Substitutions in an antibody Fv modelled against a YcfA family protein

The target was a YcfA family protein from candidate phyla bacteria, possibly just one domain of it. The site spanned parts of its helices, strands and loops and held many charged residues. All structures and outcomes here were model predictions, not experimental results.

Target sequence: MKLPPSAKNITARRLISALKRDGFHLTTGRRGVLLFRHPDGRKVEVHFHHSGQTFPPKTLKAMIEDAAWTIEDLKRLKLIP

Starting Fv: VH: QVQLQESGPGLVAPSQSLSITCTVSGFSLTDVHMNWVRQPPGKGLEWLGMILLNGNTNYNSALKSRLSISKDNSKSQVFLKMNSLHTDDTARYYCARSRRTIMTYWGQGTTLTVSS VL: DIVLTQSPASLSASVGETVTITCRASGNIRSYLAWYQQKQGKSPQLLVYYASTLADGVPSRFSGSGSGTQYSLKINSLQPEDFGSYYCQHYHSLPWTFGGGTKLEIK

Predicted starting complex, target first:
Amino acid sequence: MKLPPSAKNITARRLISALKRDGFHLTTGRRGVLLFRHPDGRKVEVHFHHSGQTFPPKTLKAMIEDAAWTIEDLKRLKLIP
Amino acid sequence: QVQLQESGPGLVAPSQSLSITCTVSGFSLTDVHMNWVRQPPGKGLEWLGMILLNGNTNYNSALKSRLSISKDNSKSQVFLKMNSLHTDDTARYYCARSRRTIMTYWGQGTTLTVSS
Amino acid sequence: DIVLTQSPASLSASVGETVTITCRASGNIRSYLAWYQQKQGKSPQLLVYYASTLADGVPSRFSGSGSGTQYSLKINSLQPEDFGSYYCQHYHSLPWTFGGGTKLEIK
Repeated sequence: MKLPPSAKNITARRLISALKRDGFHLTTGRRGVLLFRHPDGRKVEVHFHHSGQTFPPKTLKAMIEDAAWTIEDLKRLKLIP
Repeated sequence: QVQLQESGPGLVAPSQSLSITCTVSGFSLTDVHMNWVRQPPGKGLEWLGMILLNGNTNYNSALKSRLSISKDNSKSQVFLKMNSLHTDDTARYYCARSRRTIMTYWGQGTTLTVSS
Repeated sequence: DIVLTQSPASLSASVGETVTITCRASGNIRSYLAWYQQKQGKSPQLLVYYASTLADGVPSRFSGSGSGTQYSLKINSLQPEDFGSYYCQHYHSLPWTFGGGTKLEIK
């Protein structure tokens, strides 16, 4: 999937909030590593140093793919306009 | 409009393999999860597994060793394969669509009888 | 695995009555619970999800409630078309499981 340029602005805070809104729940969290699980079996690891950080494009794409999010999902979750 | 239709062999001998096809229309398999659920005659519902919109699968652990779910997005088809059939596998088999977790649309089901 | 226990297994009631079907989970499922109706010879149809949210097109005489391990489906003012079987199903964790069902017979 090709991410739009606006996706580069997604912060750890916004990503974590979006995961929770999409029904993921935190199962493990320490030292800037959070593991989110969804009732349908999806899993997303979020690695960050601070809540305001963004992510390298390759890292961001991997998390979005693990979340099984489409572009429509990103818009719905307010991660892109 | 959303439609789901299962098709399968009807009657199969024990120890053989089953392949059931769910053909869908009115939506894309890349937007949804697809589920398989079965119901033995006169009994309740059993969730068998799912294929996620991205192609990843999850299976009922009791049946995982015998189940395989796959799909062909371009043909709008989802496949259930089950090996080493027993008479206990006699049931009506349904496919069902979920956006993520909620199975909102179901096919009418197809009956499999496993008998020698 | 989470086991869902429905009660009663069967129920007879008259048109116009109110009935309640219960579903108990063997562990906390945090309201990740759906209810389905299955009429004789037909596929299941979703009635309620997230314990209490009605699916589109479901009459308001149906309502779901509960939390934690205890859940209920209430049908007010039964209609002839409500005859059939009812199943709860959790989607809290894998595997997803169904309750054993409740057969509703209308007198």

H: and L: mark the binder's heavy and light chains, and unprefixed residues belong to the target. Numbering runs sequentially along each chain. Each mutant was built on and compared with the baseline, meaning the best design up to that point.

The first mutant had asparagine in place of H:Leu53 in CDR-H2. The leucine had no assignable contacts, since the starting Fv could not be placed reliably on the target. The substitution was predicted to improve binding, and the mutant became the baseline. H:Asn53 lay against Ala68 and hydrogen bonded to its backbone, suggesting that a small amide suited this exposed main chain.

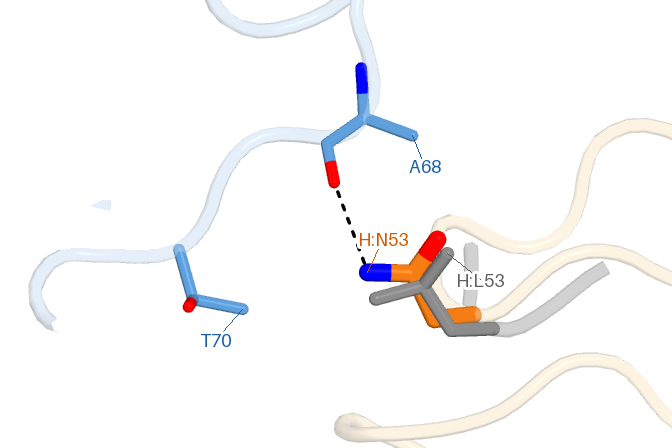
Asparagine in place of H:Leu53 near Ala68 and Thr70, with the old side chain gray, the new one orange and target residues blue. Dashes in these pictures mark polar contacts in a single prediction; only those that persist from model to model count as bonds in the text.

Next examined was serine in place of H:Thr101, a CDR-H3 residue resting against Pro39 and Asp40. Predicted binding was greatly diminished, and the model no longer settled on a binding mode. Serine lacks only threonine's methyl group, so that bit of nonpolar contact may have mattered.

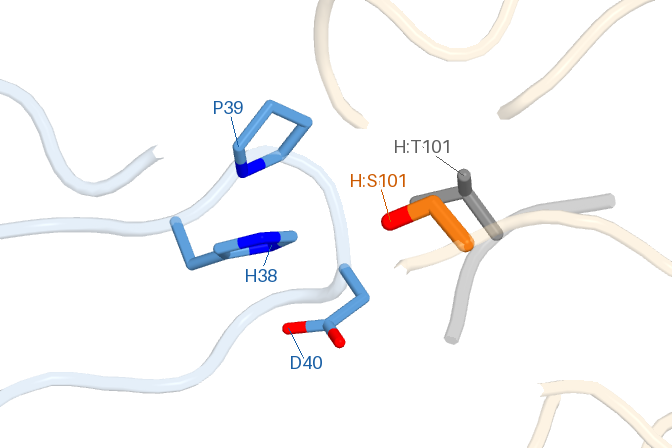
Serine in place of H:Thr101, with His38, Pro39 and Asp40.

Aspartate was tried in place of H:Asn54 in CDR-H2, which hydrogen bonded to the Glu65 backbone and touched Ala68. Computed affinity decreased sharply, and the Fv's placement became uncertain. Aspartate cannot donate a hydrogen bond as the amide can, and its charge was probably unwelcome beside Glu65 and Asp66.

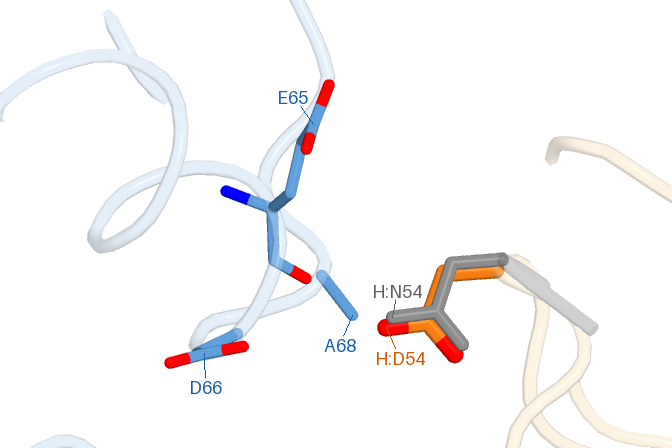
Aspartate in place of H:Asn54, overlaid on the baseline pose, with Glu65, Asp66 and Ala68.

Then came tyrosine in place of H:Arg100 in CDR-H3. The arginine formed a salt bridge with Asp73 and leaned on Arg42, despite sitting close to the positive charges of both Arg42 and Arg76. Once this substitution was made, the modelled interaction was undermined. Tyrosine hydrogen bonded to Asp73 and Arg76 and lay along Arg76, while H:Thr101 lost touch with Pro39. Relieving the repulsion apparently did not repay the lost contacts.

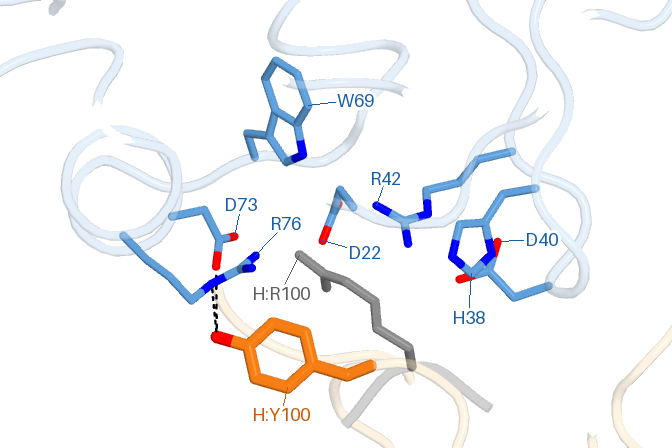
Tyrosine in place of H:Arg100, with Arg42, Asp73, Arg76 and their neighbours.

Another mutant put proline in place of H:Leu52, which sat against Arg42 from CDR-H2. Introducing it was predicted to lower binding greatly, and no dependable pose emerged. Proline may have both removed the contact and distorted the loop carrying H:Asn53 and H:Asn54.

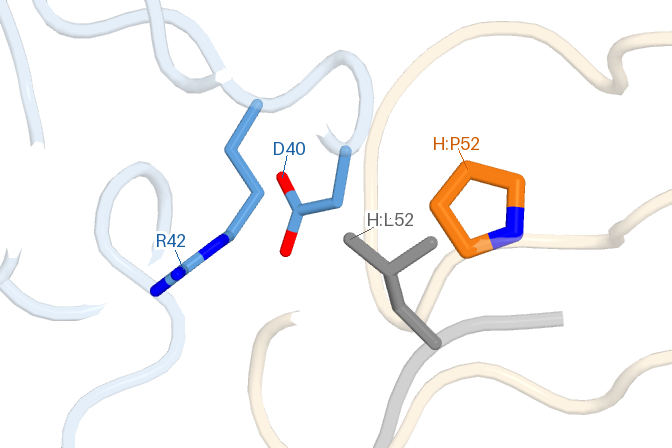
Proline in place of H:Leu52, with Asp40 and Arg42.

In CDR-L3, asparagine went in place of L:Ser93, which only grazed Pro39. This was predicted to improve binding, and it joined the baseline. The asparagine was just as marginal a neighbour of Pro39, so the contacts did not explain the gain.

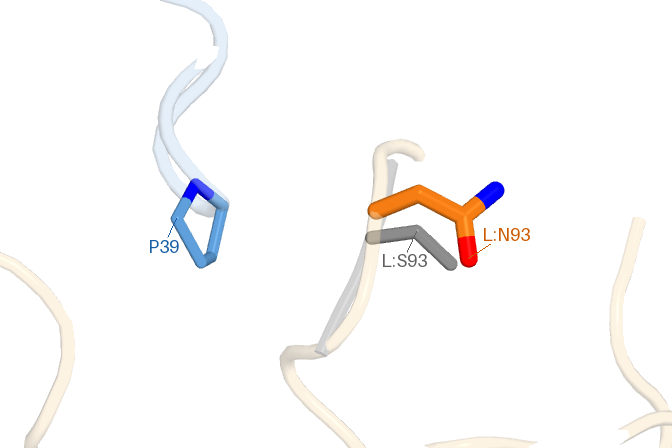
Asparagine in place of L:Ser93, with Pro39.

The next mutant combined proline in place of H:Thr101, phenylalanine in place of L:Tyr32 and glutamine in place of L:Tyr91. The threonine had touched Pro39 and Asp40, L:Tyr32 in CDR-L1 had rested on His25 and hydrogen bonded to it, and L:Tyr91 had skimmed Pro39. Modelled binding was severely diminished, with no trustworthy pose. A stiffened CDR-H3 or the missing hydroxyl at His25 could have contributed, but no single substitution could be blamed.

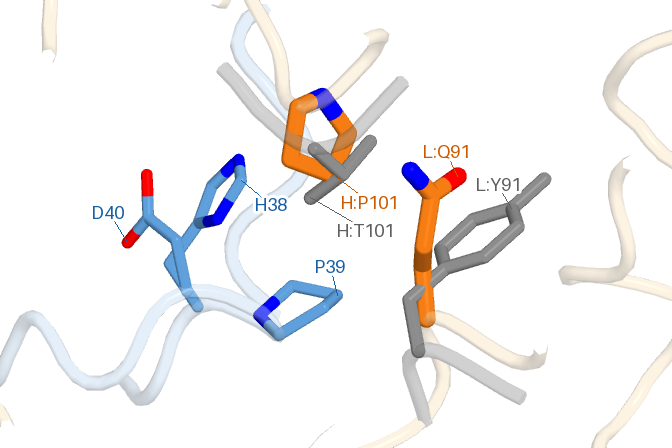
Proline in place of H:Thr101 and glutamine in place of L:Tyr91, with His38, Pro39 and Asp40.

Another combination had arginine in place of H:His33, serine in place of H:Asn53 and arginine in place of L:Tyr91. The CDR-H1 histidine had lain against Asp40 and hydrogen bonded to it, the asparagine had bonded to the Ala68 backbone, and the tyrosine had brushed Pro39. Predicted affinity fell steeply, and the model could not place the Fv with confidence. Long, charged arginines may have crowded the interface, though their effects could not be separated from the serine's.

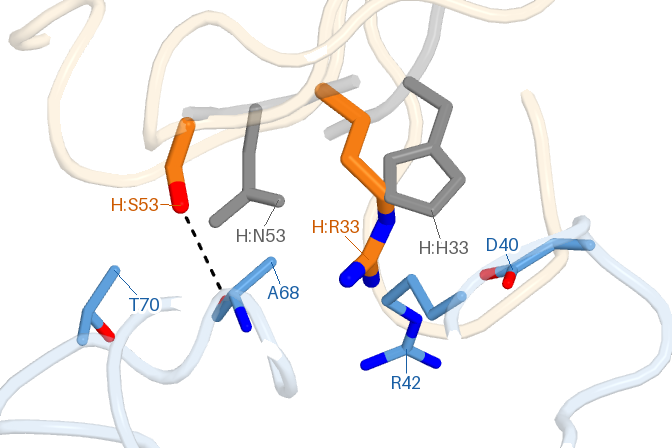
Arginine in place of H:His33 and serine in place of H:Asn53, with Asp40, Arg42, Ala68 and Thr70.

Lysine was then put in place of H:Asn56, a CDR-H2 residue with no consistent target contact. With this change, the computed interaction was strengthened, and the lysine was carried forward. It only just reached Asp66, but a positive charge near the acidic Glu65 and Asp66 could plausibly have helped without close contact.

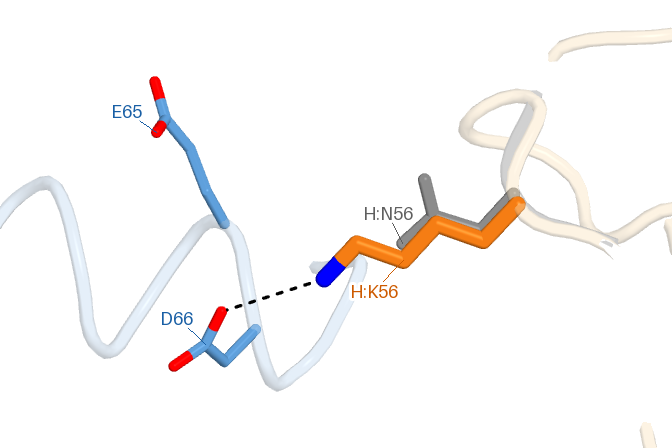
Lysine in place of H:Asn56, with Glu65 and Asp66.

Leucine was tried in place of H:Thr101, which in this baseline rested on Pro39. Introducing it lowered predicted binding by a wide margin. The leucine covered His38, Pro39 and Asp40, but H:Arg100 lost its Asp73 salt bridge and moved away from Arg42. In these surroundings, the extra bulk seemed to come at its neighbour's expense.

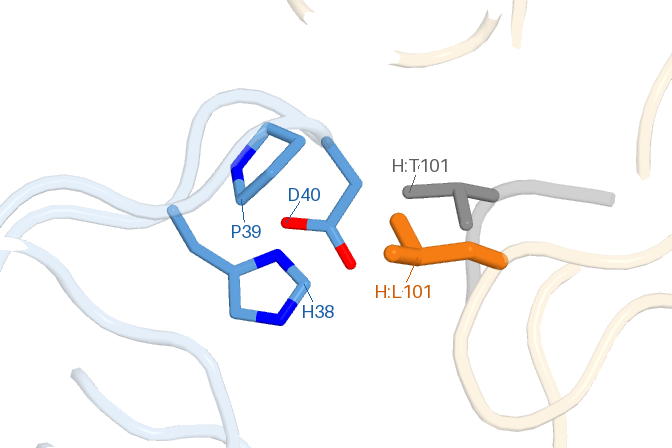
Leucine in place of H:Thr101, with His38, Pro39 and Asp40.

The following mutant had tyrosine in place of H:Arg100, isoleucine in place of H:Thr101 and phenylalanine in place of L:Tyr91. The arginine had engaged Asp73 and Arg42, the threonine Pro39, and the tyrosine just the edge of Pro39. Together the substitutions were predicted to impair binding severely. H:Tyr100 lay against Arg76 and hydrogen bonded to it but missed Asp73, while the other two kept much the same contacts. H:Tyr100 had been unfavorable alone, so it may have explained part of the drop.

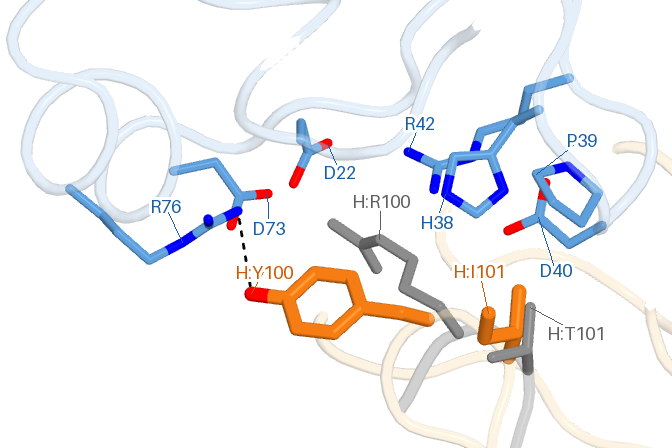
Tyrosine in place of H:Arg100 and isoleucine in place of H:Thr101, with Pro39, Arg42, Asp73, Arg76 and nearby residues.

Examined next were phenylalanine in place of H:His33, leucine in place of H:Thr101 and leucine in place of L:Tyr91. The histidine had hydrogen bonded to Asp40, the threonine had sat on Pro39, and the tyrosine had hardly reached Pro39. Predicted binding was enhanced, and all three entered the baseline. H:Phe33 spanned Asp40 and Arg42, H:Leu101 covered His38 and Pro39, and L:Leu91 stayed peripheral. H:Arg100 shifted from Arg42 onto Arg76, L:Arg30 gained a hydrogen bond and close contact with His25, and H:Asn54 left Ala68. Since H:Leu101 had fared badly alone, its value apparently depended on the accompanying substitutions.

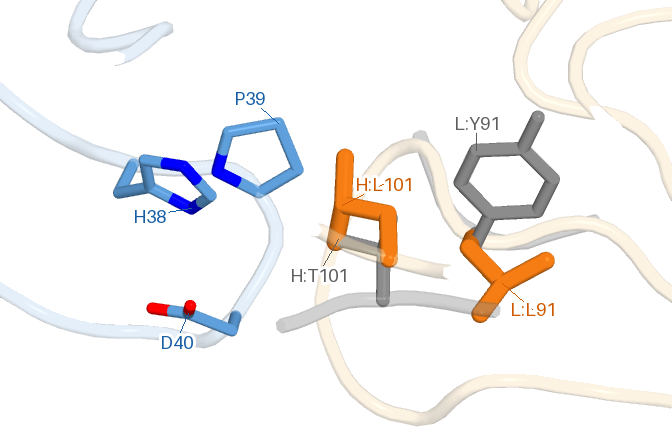
Leucine in place of both H:Thr101 and L:Tyr91, with His38, Pro39 and Asp40.

Glutamate then went in place of H:Asn54, still hydrogen bonded to the Glu65 backbone. Expected affinity decreased greatly. The glutamate lost that bond and made only glancing contact with Glu65 and Ala68. As with aspartate, the likely problem was an acid replacing a donor beside an acidic helix.

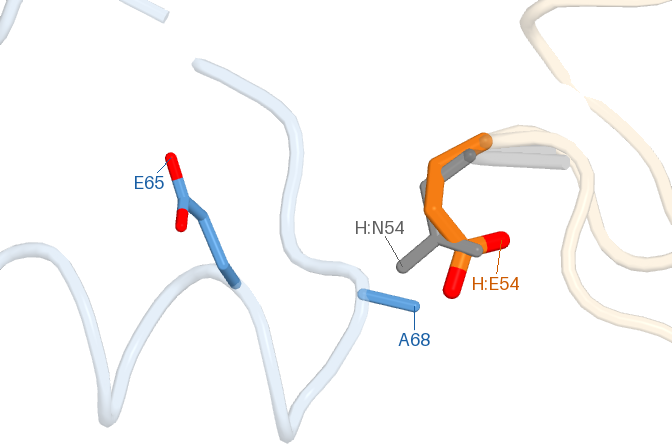
Glutamate in place of H:Asn54, with Glu65 and Ala68.

Valine was tried in place of H:Phe33, whose ring lay across Asp40 and Arg42. Once it was in, the modelled interaction was undermined. Valine scarcely reached Asp40, and H:Asn54 lost its bond to Glu65. New contacts from H:Leu52 to Asp40, H:Asn54 to Ala68 and L:Tyr32 to His25 did not compensate, suggesting that the ring's reach mattered.

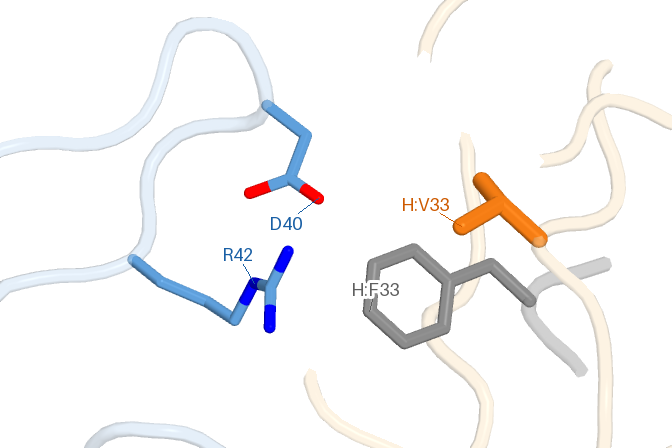
Valine in place of H:Phe33, with Asp40 and Arg42.

Histidine was also put back in place of H:Phe33, the ring resting on Asp40 and Arg42. Introducing it was predicted to lower binding. It regained the Asp40 hydrogen bond but missed Arg42, and H:Lys56 lost a salt bridge it had by then formed with Asp66. H:Asn54 touched Ala68 again, and H:Arg99 paired with Asp73 while nearing Arg76. This reversal isolated a benefit of phenylalanine in this background, probably from its broader nonpolar face.

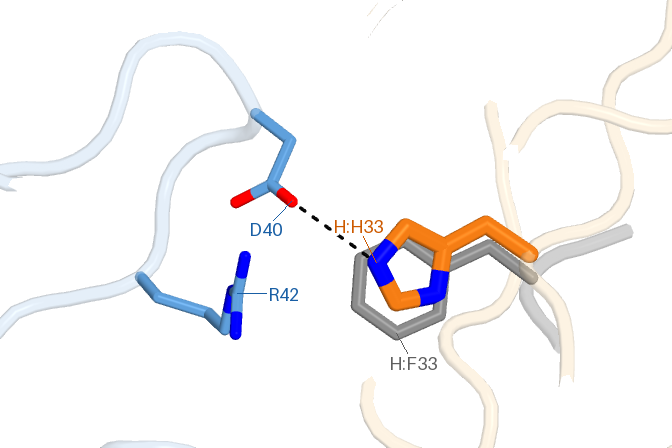
Histidine in place of H:Phe33, with Asp40 and Arg42.

Tryptophan was tried in place of H:Asn53, the partner of the Ala68 backbone. This was predicted to impair binding severely. Tryptophan kept a hydrogen bond to that backbone and pressed against Ala68 and Thr70, and H:Arg99 gained a salt bridge with Asp73. The contacts did not explain the loss, although leucine had also done worse than asparagine here, hinting that greasy bulk was unsuitable.

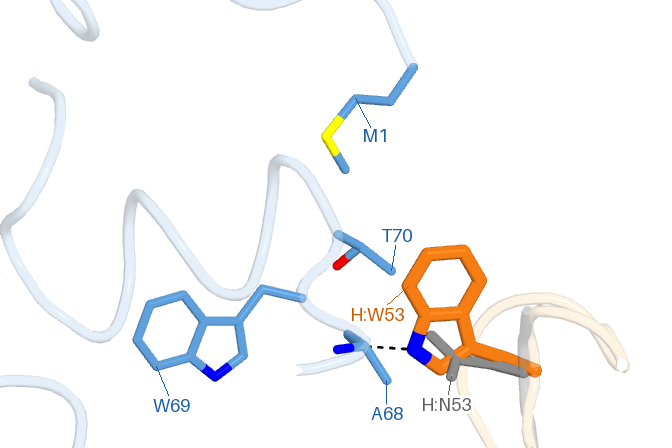
Tryptophan in place of H:Asn53, with Met1, Ala68, Trp69 and Thr70.

The best design overall carried H:Phe33, H:Asn53, H:Lys56, H:Leu101, L:Leu91 and L:Asn93. It was predicted to bind far better than the starting Fv, and its interface was modelled with confidence.

Final Fv: VH: QVQLQESGPGLVAPSQSLSITCTVSGFSLTDVFMNWVRQPPGKGLEWLGMILNNGKTNYNSALKSRLSISKDNSKSQVFLKMNSLHTDDTARYYCARSRRLIMTYWGQGTTLTVSS VL: DIVLTQSPASLSASVGETVTITCRASGNIRSYLAWYQQKQGKSPQLLVYYASTLADGVPSRFSGSGSGTQYSLKINSLQPEDFGSYYCQHLHNLPWTFGGGTKLEIK

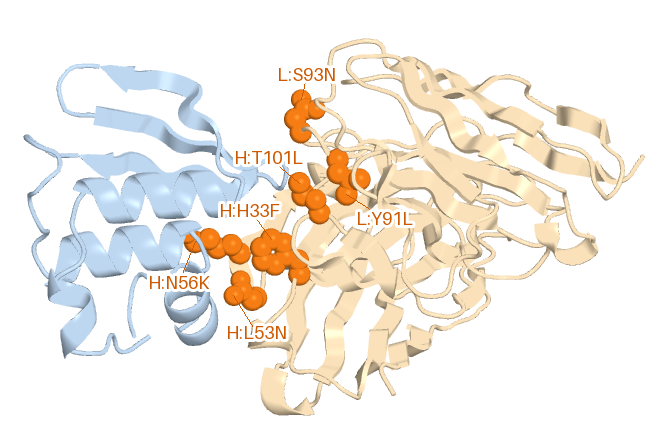
The final complex, with the target pale blue, the binder pale orange and side chains that differ from the start as orange spheres.

The predictions favored a binder that enclosed the target's His38 to Arg42 stretch with mostly nonpolar side chains. That meant an aromatic ring at H:Phe33 over Asp40 and Arg42, flanked by H:Met50, H:Leu52 and L:Leu94, and leucine at H:101 on His38 and Pro39, though only in company with H:Phe33 and L:Leu91. H:Asn58 and L:Trp96 added hydrogen bonds to that stretch's backbone, while L:Arg30 and L:Tyr32 bonded to His25.

Along the acidic helix, the predictions favored small neutral amides at H:Asn53 and H:Asn54 for the Ala68 and Glu65 backbone, and a positive charge at H:Lys56 for Asp66. They also preferred arginine to tyrosine at H:100, although it ended up against Arg76, and asparagine to serine at L:93 for no visible reason. They argued against acids at H:54, large hydrophobic residues at H:53, proline at H:52, valine or histidine at H:33, and serine or an unaccompanied leucine at H:101.